A binder for this site has to cover a small hydrophobic patch while also accommodating the acidic and basic side chains around it. Burying nonpolar surface is generally favorable, but taking water away from a charge is costly unless a partner replaces it. The target is a DUF5069 domain-containing protein from Verrucomicrobiota, and the sequence used may be a single domain of it.

Target sequence: MIPLISSGTAGPLGVLHLPRLWLKTLLSAVDQLPPGYKDIRVGFDFMVLEGLKIDPDAARSFIVNERPSYLGFEAWIKAQPGVDLTPANIAEVNAVVTTREKSDRARAEILATIGLPDDGTIKDSILLNALDDWHAVHAELTS

The starting design is a 65-residue minibinder: QEPSEDETEEEREIRERAEELWRRIALRWYNREIERNGKTPEELFGREFDSEDDLYEFLDEYYND

Every structure here is a computed model, and every binding outcome is a prediction drawn from such models, not a measurement.

At the outset, the binder's first helix lies across target Phe46, Met47 and Val96, while its third helix and tail reach target Val42 and the stretch from Arg100 to Arg105. All replacements are in the binder. Each variant is made from, and compared with, the best design so far, called the parent sequence.

We begin with glycine in place of Ala18 and aspartate in place of Asn64. The predicted effect on binding is a large reduction. In the parent sequence, Ala18 rests on target Ala95 and Val96, and Asn64 hydrogen-bonds to the backbone of target Ser103. The variant cannot be placed reliably, so there are no new contacts to read. Glycine may weaken the helix and its packing, but the two replacements cannot be separated, and neither is kept.

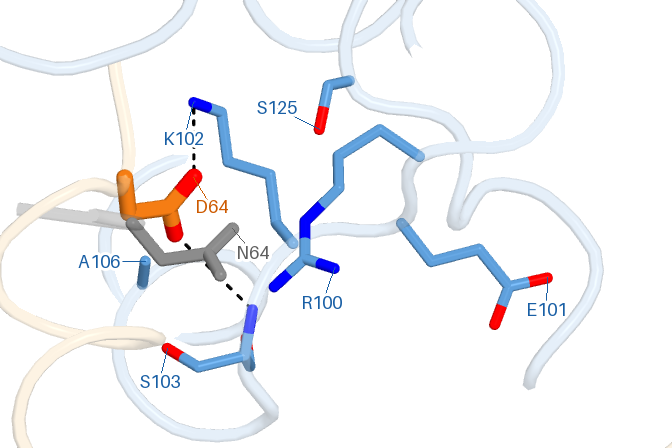
Aspartate in place of Asn64 near target Lys102 and Ser103, with the old side chain gray, the new one orange and target residues blue. These views use one predicted model apiece and draw its polar contacts as dashes; some don't hold up in repeat predictions, and the text doesn't count them.

With serine in place of Glu61 and glycine in place of Asn64, modelled binding is on par with that of the parent sequence. Both positions give up hydrogen bonds to target Ser103. Meanwhile, binder Asp65 gains salt bridges with target Arg20 and Lys24 and a backbone hydrogen bond with Phe44, which may offset the loss. The parent sequence stays.

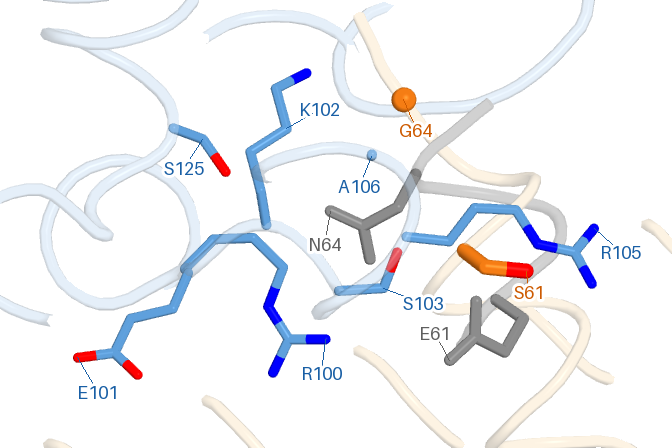
Serine in place of Glu61 and glycine in place of Asn64, near target Lys102, Ser103 and Ala106.

After arginine is put in place of Trp22 and aspartate in place of Ile25, binding is predicted to improve. Arg22 keeps the tryptophan's packing against target Met47, Val96 and Arg100, and adds hydrogen bonds to Thr99 and the Val96 backbone. Its nonpolar stem and polar tip plausibly suit this mixed surface. Asp25 still touches target Phe46 and Met47, though it sits near the like charge of Glu50. Elsewhere, binder Arg17 gains a salt bridge with target Glu92, while binder Glu19 loses one with target Arg100. Credit belongs to the pair, and both are carried forward.

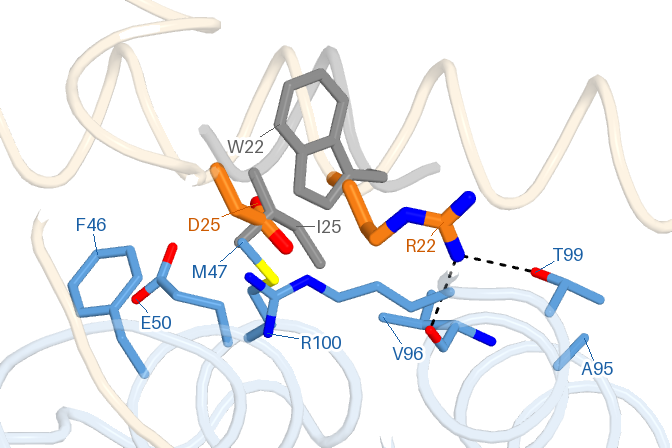
Arginine in place of Trp22 and aspartate in place of Ile25, with target Phe46, Met47, Glu50, Val96 and Thr99.

Now take lysine in place of Ser4, phenylalanine in place of Tyr30, and aspartate in place of both Glu61 and Asn64. In the model, binding appears enhanced. Salt bridges now link Lys4 to target Glu101, Asp61 to target Arg105, and Asp64 to target Lys102. Where Asn64 only grazes the target, the Asp64 backbone hydrogen-bonds to Arg100, Lys102 and Asn129. Phe30, like the tyrosine, makes no lasting contact. Better charge matching probably outweighs some lost contacts at binder Asp65, and all four replacements enter the parent sequence. This hints that glycine was the trouble in the first variant, although the backgrounds differ.

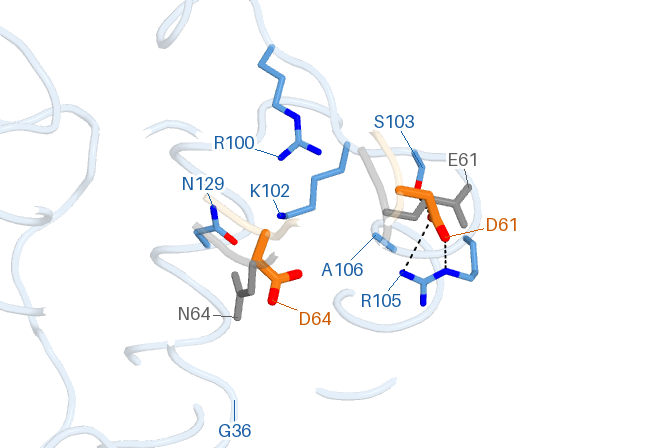
Aspartate in place of Glu61 and of Asn64, among target Arg100, Lys102, Ser103, Arg105 and Asn129.

The computed effect of asparagine in place of Arg32 and alanine in place of Asp61 is a large drop in binding. Asn32 loses the salt bridge to target Glu50 and only brushes Phe46, while Ala61 lets go of target Ser103 and Arg105. Removing charge pairs in two separate regions is the likely cost, and the parent sequence is retained.

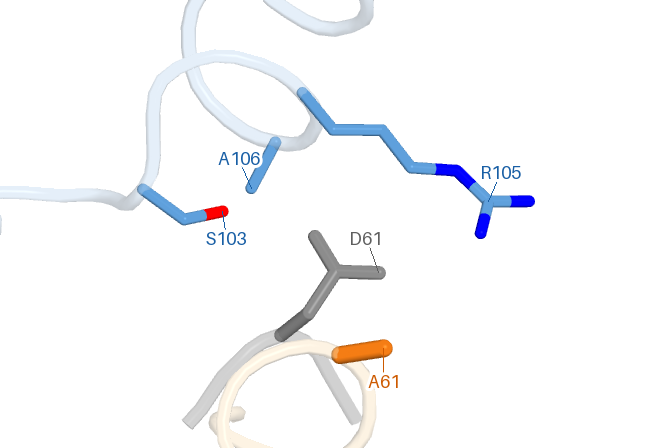
Alanine in place of Asp61, beside target Ser103, Arg105 and Ala106.

With valine in place of Arg17 and tryptophan in place of Ala18, predicted binding is far worse than that of the parent sequence. Val17 loses the salt bridge with target Glu92. Whereas alanine sits on target Ala95, tryptophan lies against Met47, Glu50, Gly51 and Val96, and the binder shifts. The large ring may not fit the original arrangement. Neither replacement is kept.

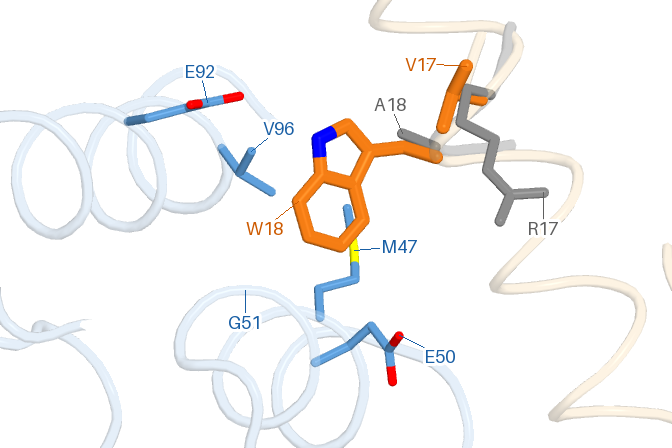
Valine in place of Arg17 and tryptophan in place of Ala18 near target Met47, Glu50, Glu92 and Val96, with the old binder overlaid on the new pose.

Given valine in place of Ile14 and glutamate in place of Asp65, binding is expected to weaken. Position 14 hardly meets target Ala95 in either form. Glu65 keeps the salt bridges to target Arg20 and Lys24 but loses the packing and backbone hydrogen bonds at His17 and Phe44. Binder Asp64 loses backbone bonds too. The variant is dropped, and it suggests that the tail is sensitive to side-chain length even when charge is conserved.

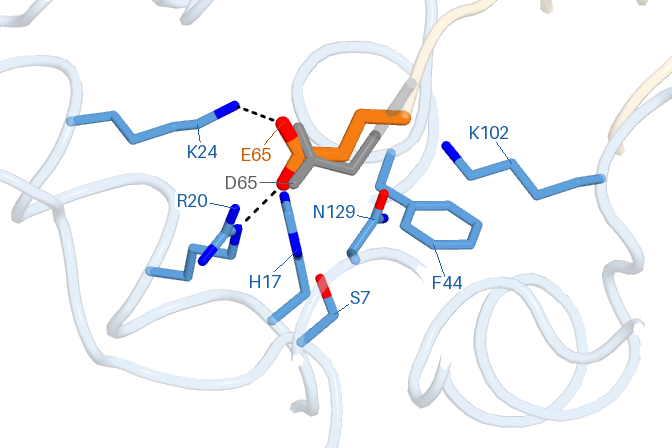
Glutamate in place of Asp65, among target His17, Arg20, Lys24 and Phe44.

Consider histidine in place of Lys4, tyrosine in place of Arg17, glutamate in place of Asp60 and tryptophan in place of Asp65. Modelled binding appears greatly diminished. His4, Tyr17 and Glu60 still touch target Glu101, Glu92 and Arg100, respectively, but without salt bridges, and Trp65 finds no stable partner. This widespread loss of ion pairing probably explains the result, and the parent sequence stands.

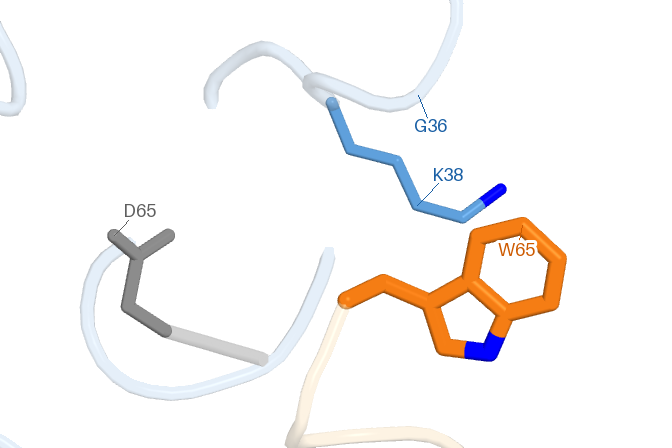
Tryptophan in place of Asp65 near target Gly36 and Lys38, with the old binder overlaid on the new pose.

Another variant has arginine in place of Leu21, leucine in place of Asp25, isoleucine in place of Tyr63 and proline in place of Asp64. The predicted effect is reduced binding. Arg21 gains a salt bridge with target Glu92, and Leu25 removes the like charge beside target Glu50. However, Ile63 and Pro64 touch only target Val42, giving up the bonds to Arg100, Lys102 and Asn129. Losses in the tail seem to outweigh any gains on the helix, and nothing is carried forward.

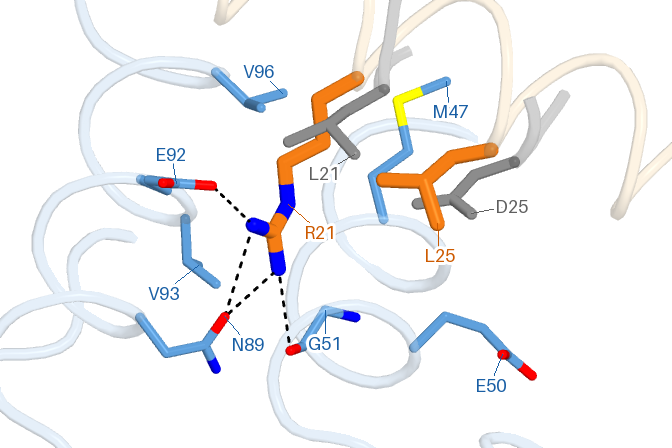
Arginine in place of Leu21 and leucine in place of Asp25, with target Met47, Glu50, Asn89 and Glu92.

With glutamine in place of Arg32 and histidine in place of Asp64, computed binding is much poorer than that of the parent sequence. The original residues pair with target Glu50 and Lys102, respectively. Losing those charges is a plausible cause, but no trustworthy complex emerges to confirm it. The variant is set aside.

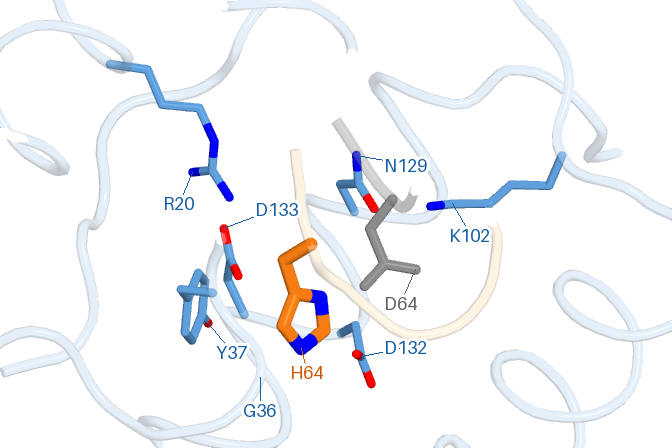
Histidine in place of Asp64, near target Arg20, Lys102 and Asn129.

After methionine is put in place of Leu21, asparagine in place of Asp25, histidine in place of Arg36 and serine in place of Asp64, predicted binding falls sharply. Met21 and Asn25 preserve most of the earlier packing. His36, though, loses the salt bridge to target Asp57, and Ser64 has only a hydrogen bond to target Lys102. These polar losses are the likelier explanation, and the parent sequence stays.

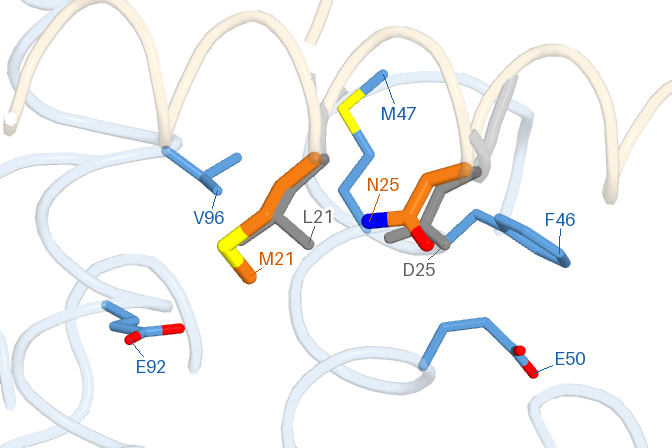
Methionine in place of Leu21 and asparagine in place of Asp25, with target Phe46, Met47, Glu92 and Val96.

With alanine in place of Arg15 and serine in place of Arg17, binding appears much diminished in the model. The arginines rest on target Thr99 and Glu92, respectively, and Arg17 also forms a salt bridge there. Neither short side chain holds a contact, and the binder moves, so long side chains may help position this helix. Both arginines are retained.

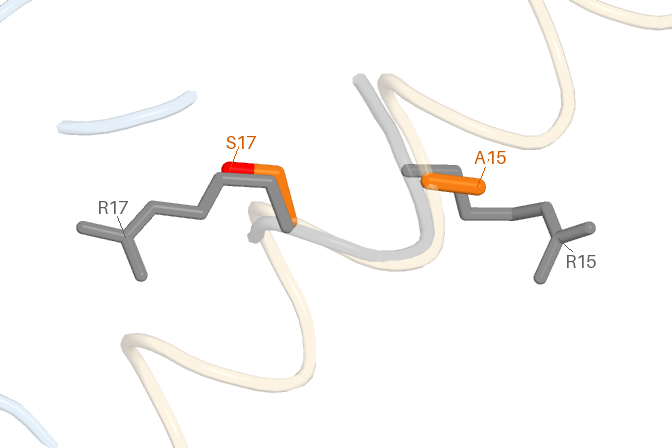
Alanine in place of Arg15 and serine in place of Arg17, with the old binder overlaid on the new pose and no target residue near enough to draw.

The expected effect of valine in place of Gln1 and arginine in place of Asp64 is a large reduction in binding. Val1 loses contact with target Thr99 and Glu101. Arg64 pairs with target Glu109 and leaves Arg100, Lys102 and Asn129, perhaps because the basic residues repel it. A new salt bridge need not repay a lost network. Neither replacement is kept.

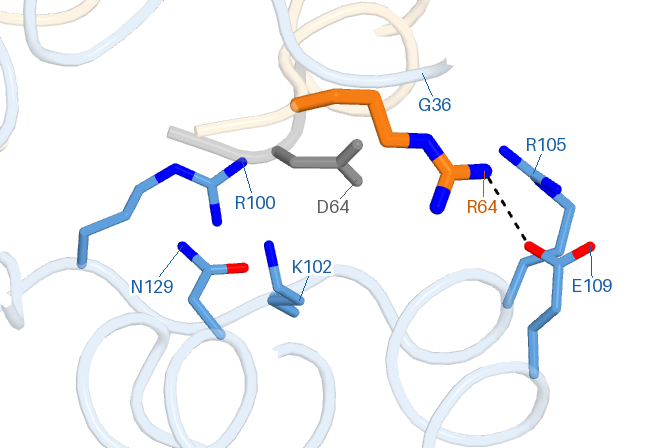
Arginine in place of Asp64, with target Arg100, Lys102, Glu109 and Asn129.

With phenylalanine in place of Ile14 and glutamate in place of Leu21, predicted binding is far below that of the parent sequence. Leu21 lies against target Glu92 and Val96, where a carboxylate would face a like charge and a nonpolar surface. Extra bulk at position 14, near target Ala95, may also matter. The variant has no dependable placement to test either idea, and it is discarded.

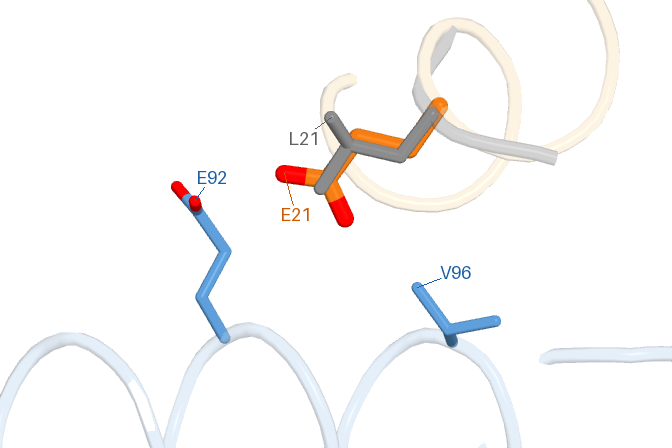
Glutamate in place of Leu21 near target Glu92 and Val96, with the variant overlaid on the earlier design's pose.

Take tryptophan in place of Arg17, isoleucine in place of Ala18, leucine in place of Arg28 and glycine in place of Asp65. Binding is computed to be greatly reduced. These replacements remove charges paired with target Glu92, Glu50, Arg20 and Lys24, and add bulk beside Ala95. The complex is too uncertain to show which matters most, and the parent sequence stands.

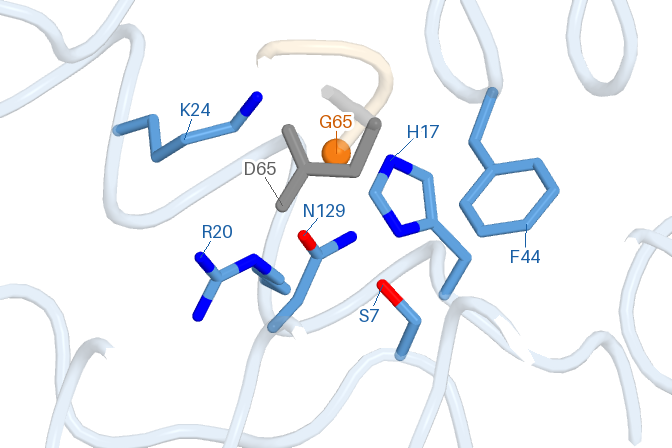
Glycine in place of Asp65, with target His17, Arg20, Lys24 and Phe44.

With leucine in place of Lys4, tryptophan in place of Arg22, isoleucine in place of Asp25 and leucine in place of Tyr63, modelled binding appears strongly diminished. The restored Trp22 and Ile25 cover the hydrophobic patch, but the four positions lose the salt bridge to target Glu101 and hydrogen bonds to Val96, Thr99 and Arg100. Nonpolar packing apparently cannot substitute for these, and the variant is dropped.

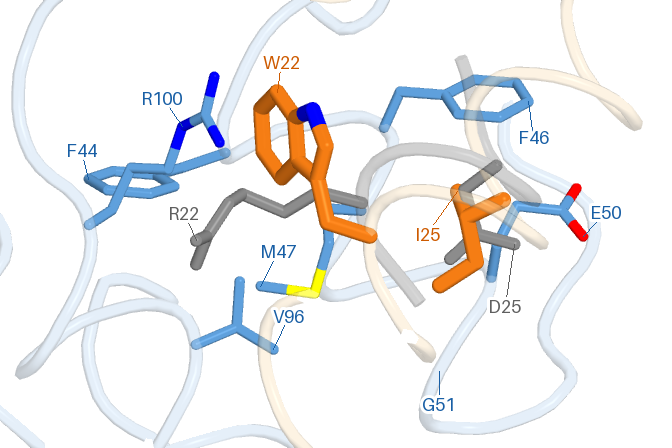
Tryptophan in place of Arg22 and isoleucine in place of Asp25, against target Phe46, Met47, Val96 and Arg100.

The predicted effect of alanine in place of Arg22 and methionine in place of Tyr63 is a reduction in binding. Ala22 reaches only target Met47. Met63 keeps the tyrosine's packing partners but not its hydrogen bonds to target Arg100. Both original residues probably contribute by combining packing with hydrogen bonding, and both stay.

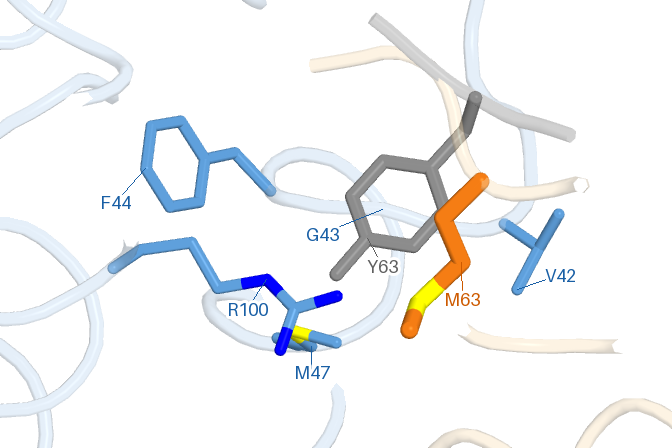
Methionine in place of Tyr63, among target Val42, Gly43, Met47 and Arg100.

With phenylalanine in place of Trp29 and threonine in place of Arg36, computed binding is far worse than that of the parent sequence. Phe29 still meets target Arg41, Val42 and Phe46, but Thr36 loses the salt bridge to target Asp57, and binder Asp64 loses backbone bonds to target Arg100 and Lys102. The missing ion pair may contribute, although the contacts do not fully explain so large a drop. Neither replacement is kept.

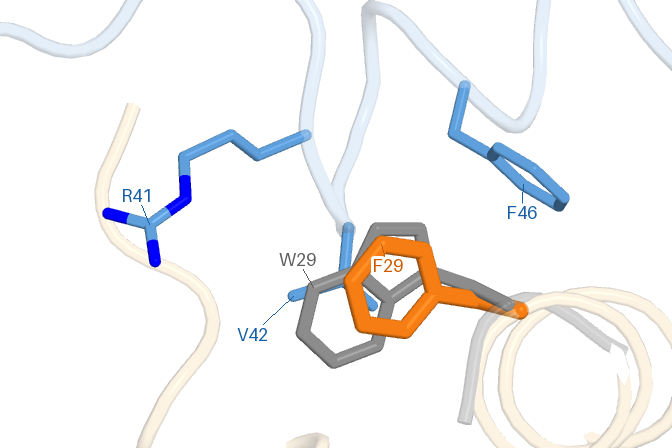
Phenylalanine in place of Trp29, against target Arg41, Val42 and Phe46.

The best design overall is therefore the fourth variant, carrying Lys4, Arg22, Asp25, Phe30, Asp61 and Asp64. It is predicted to bind far better than the starting design, and its interface is modelled with confidence.

Final sequence: QEPKEDETEEEREIRERAEELRRRDALRWFNREIERNGKTPEELFGREFDSEDDLYEFLDDYYDD

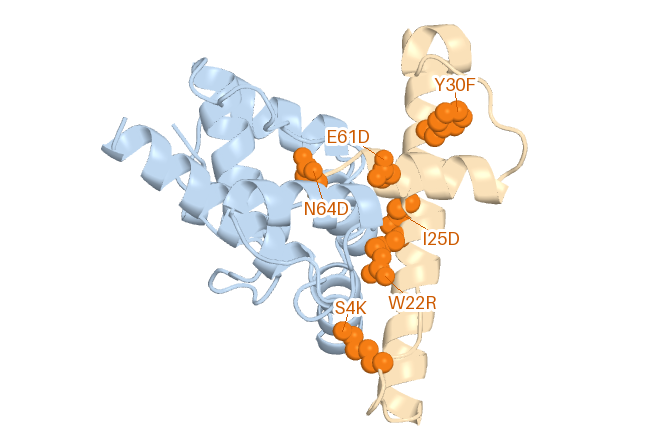
The whole final complex, with the target pale blue, the binder pale orange and the side chains that differ from the start as orange spheres.

Because every variant combines replacements, advice on single positions is inference. On the binder's first helix, the predictions favor a small alanine at 18 against target Ala95, a nonpolar residue at 21 against target Val96, and an aromatic one, here Trp29, against target Val42 and Phe46. Arg22 offers both packing and hydrogen bonds, whereas the separate value of its companion Asp25 is unresolved. Around this core, long basic side chains on the binder meet target acids: Lys4 with Glu101, Arg17 with Glu92, Arg28 and Arg32 with Glu50, and Arg36 with Asp57.

At the binder's other end, the predictions favor short acids: Asp60 for target Arg100, Asp61 for Arg105, Asp64 for Lys102, and Asp65 for Arg20 and Lys24. Among them, binder Tyr63 both packs and hydrogen-bonds. The predictions disfavor variants with glycine or bulk at 18, an acid at 21, or a lengthened or charge-reversed tail acid, and above all those that trade the surrounding ion pairs and hydrogen bonds for nonpolar contact alone.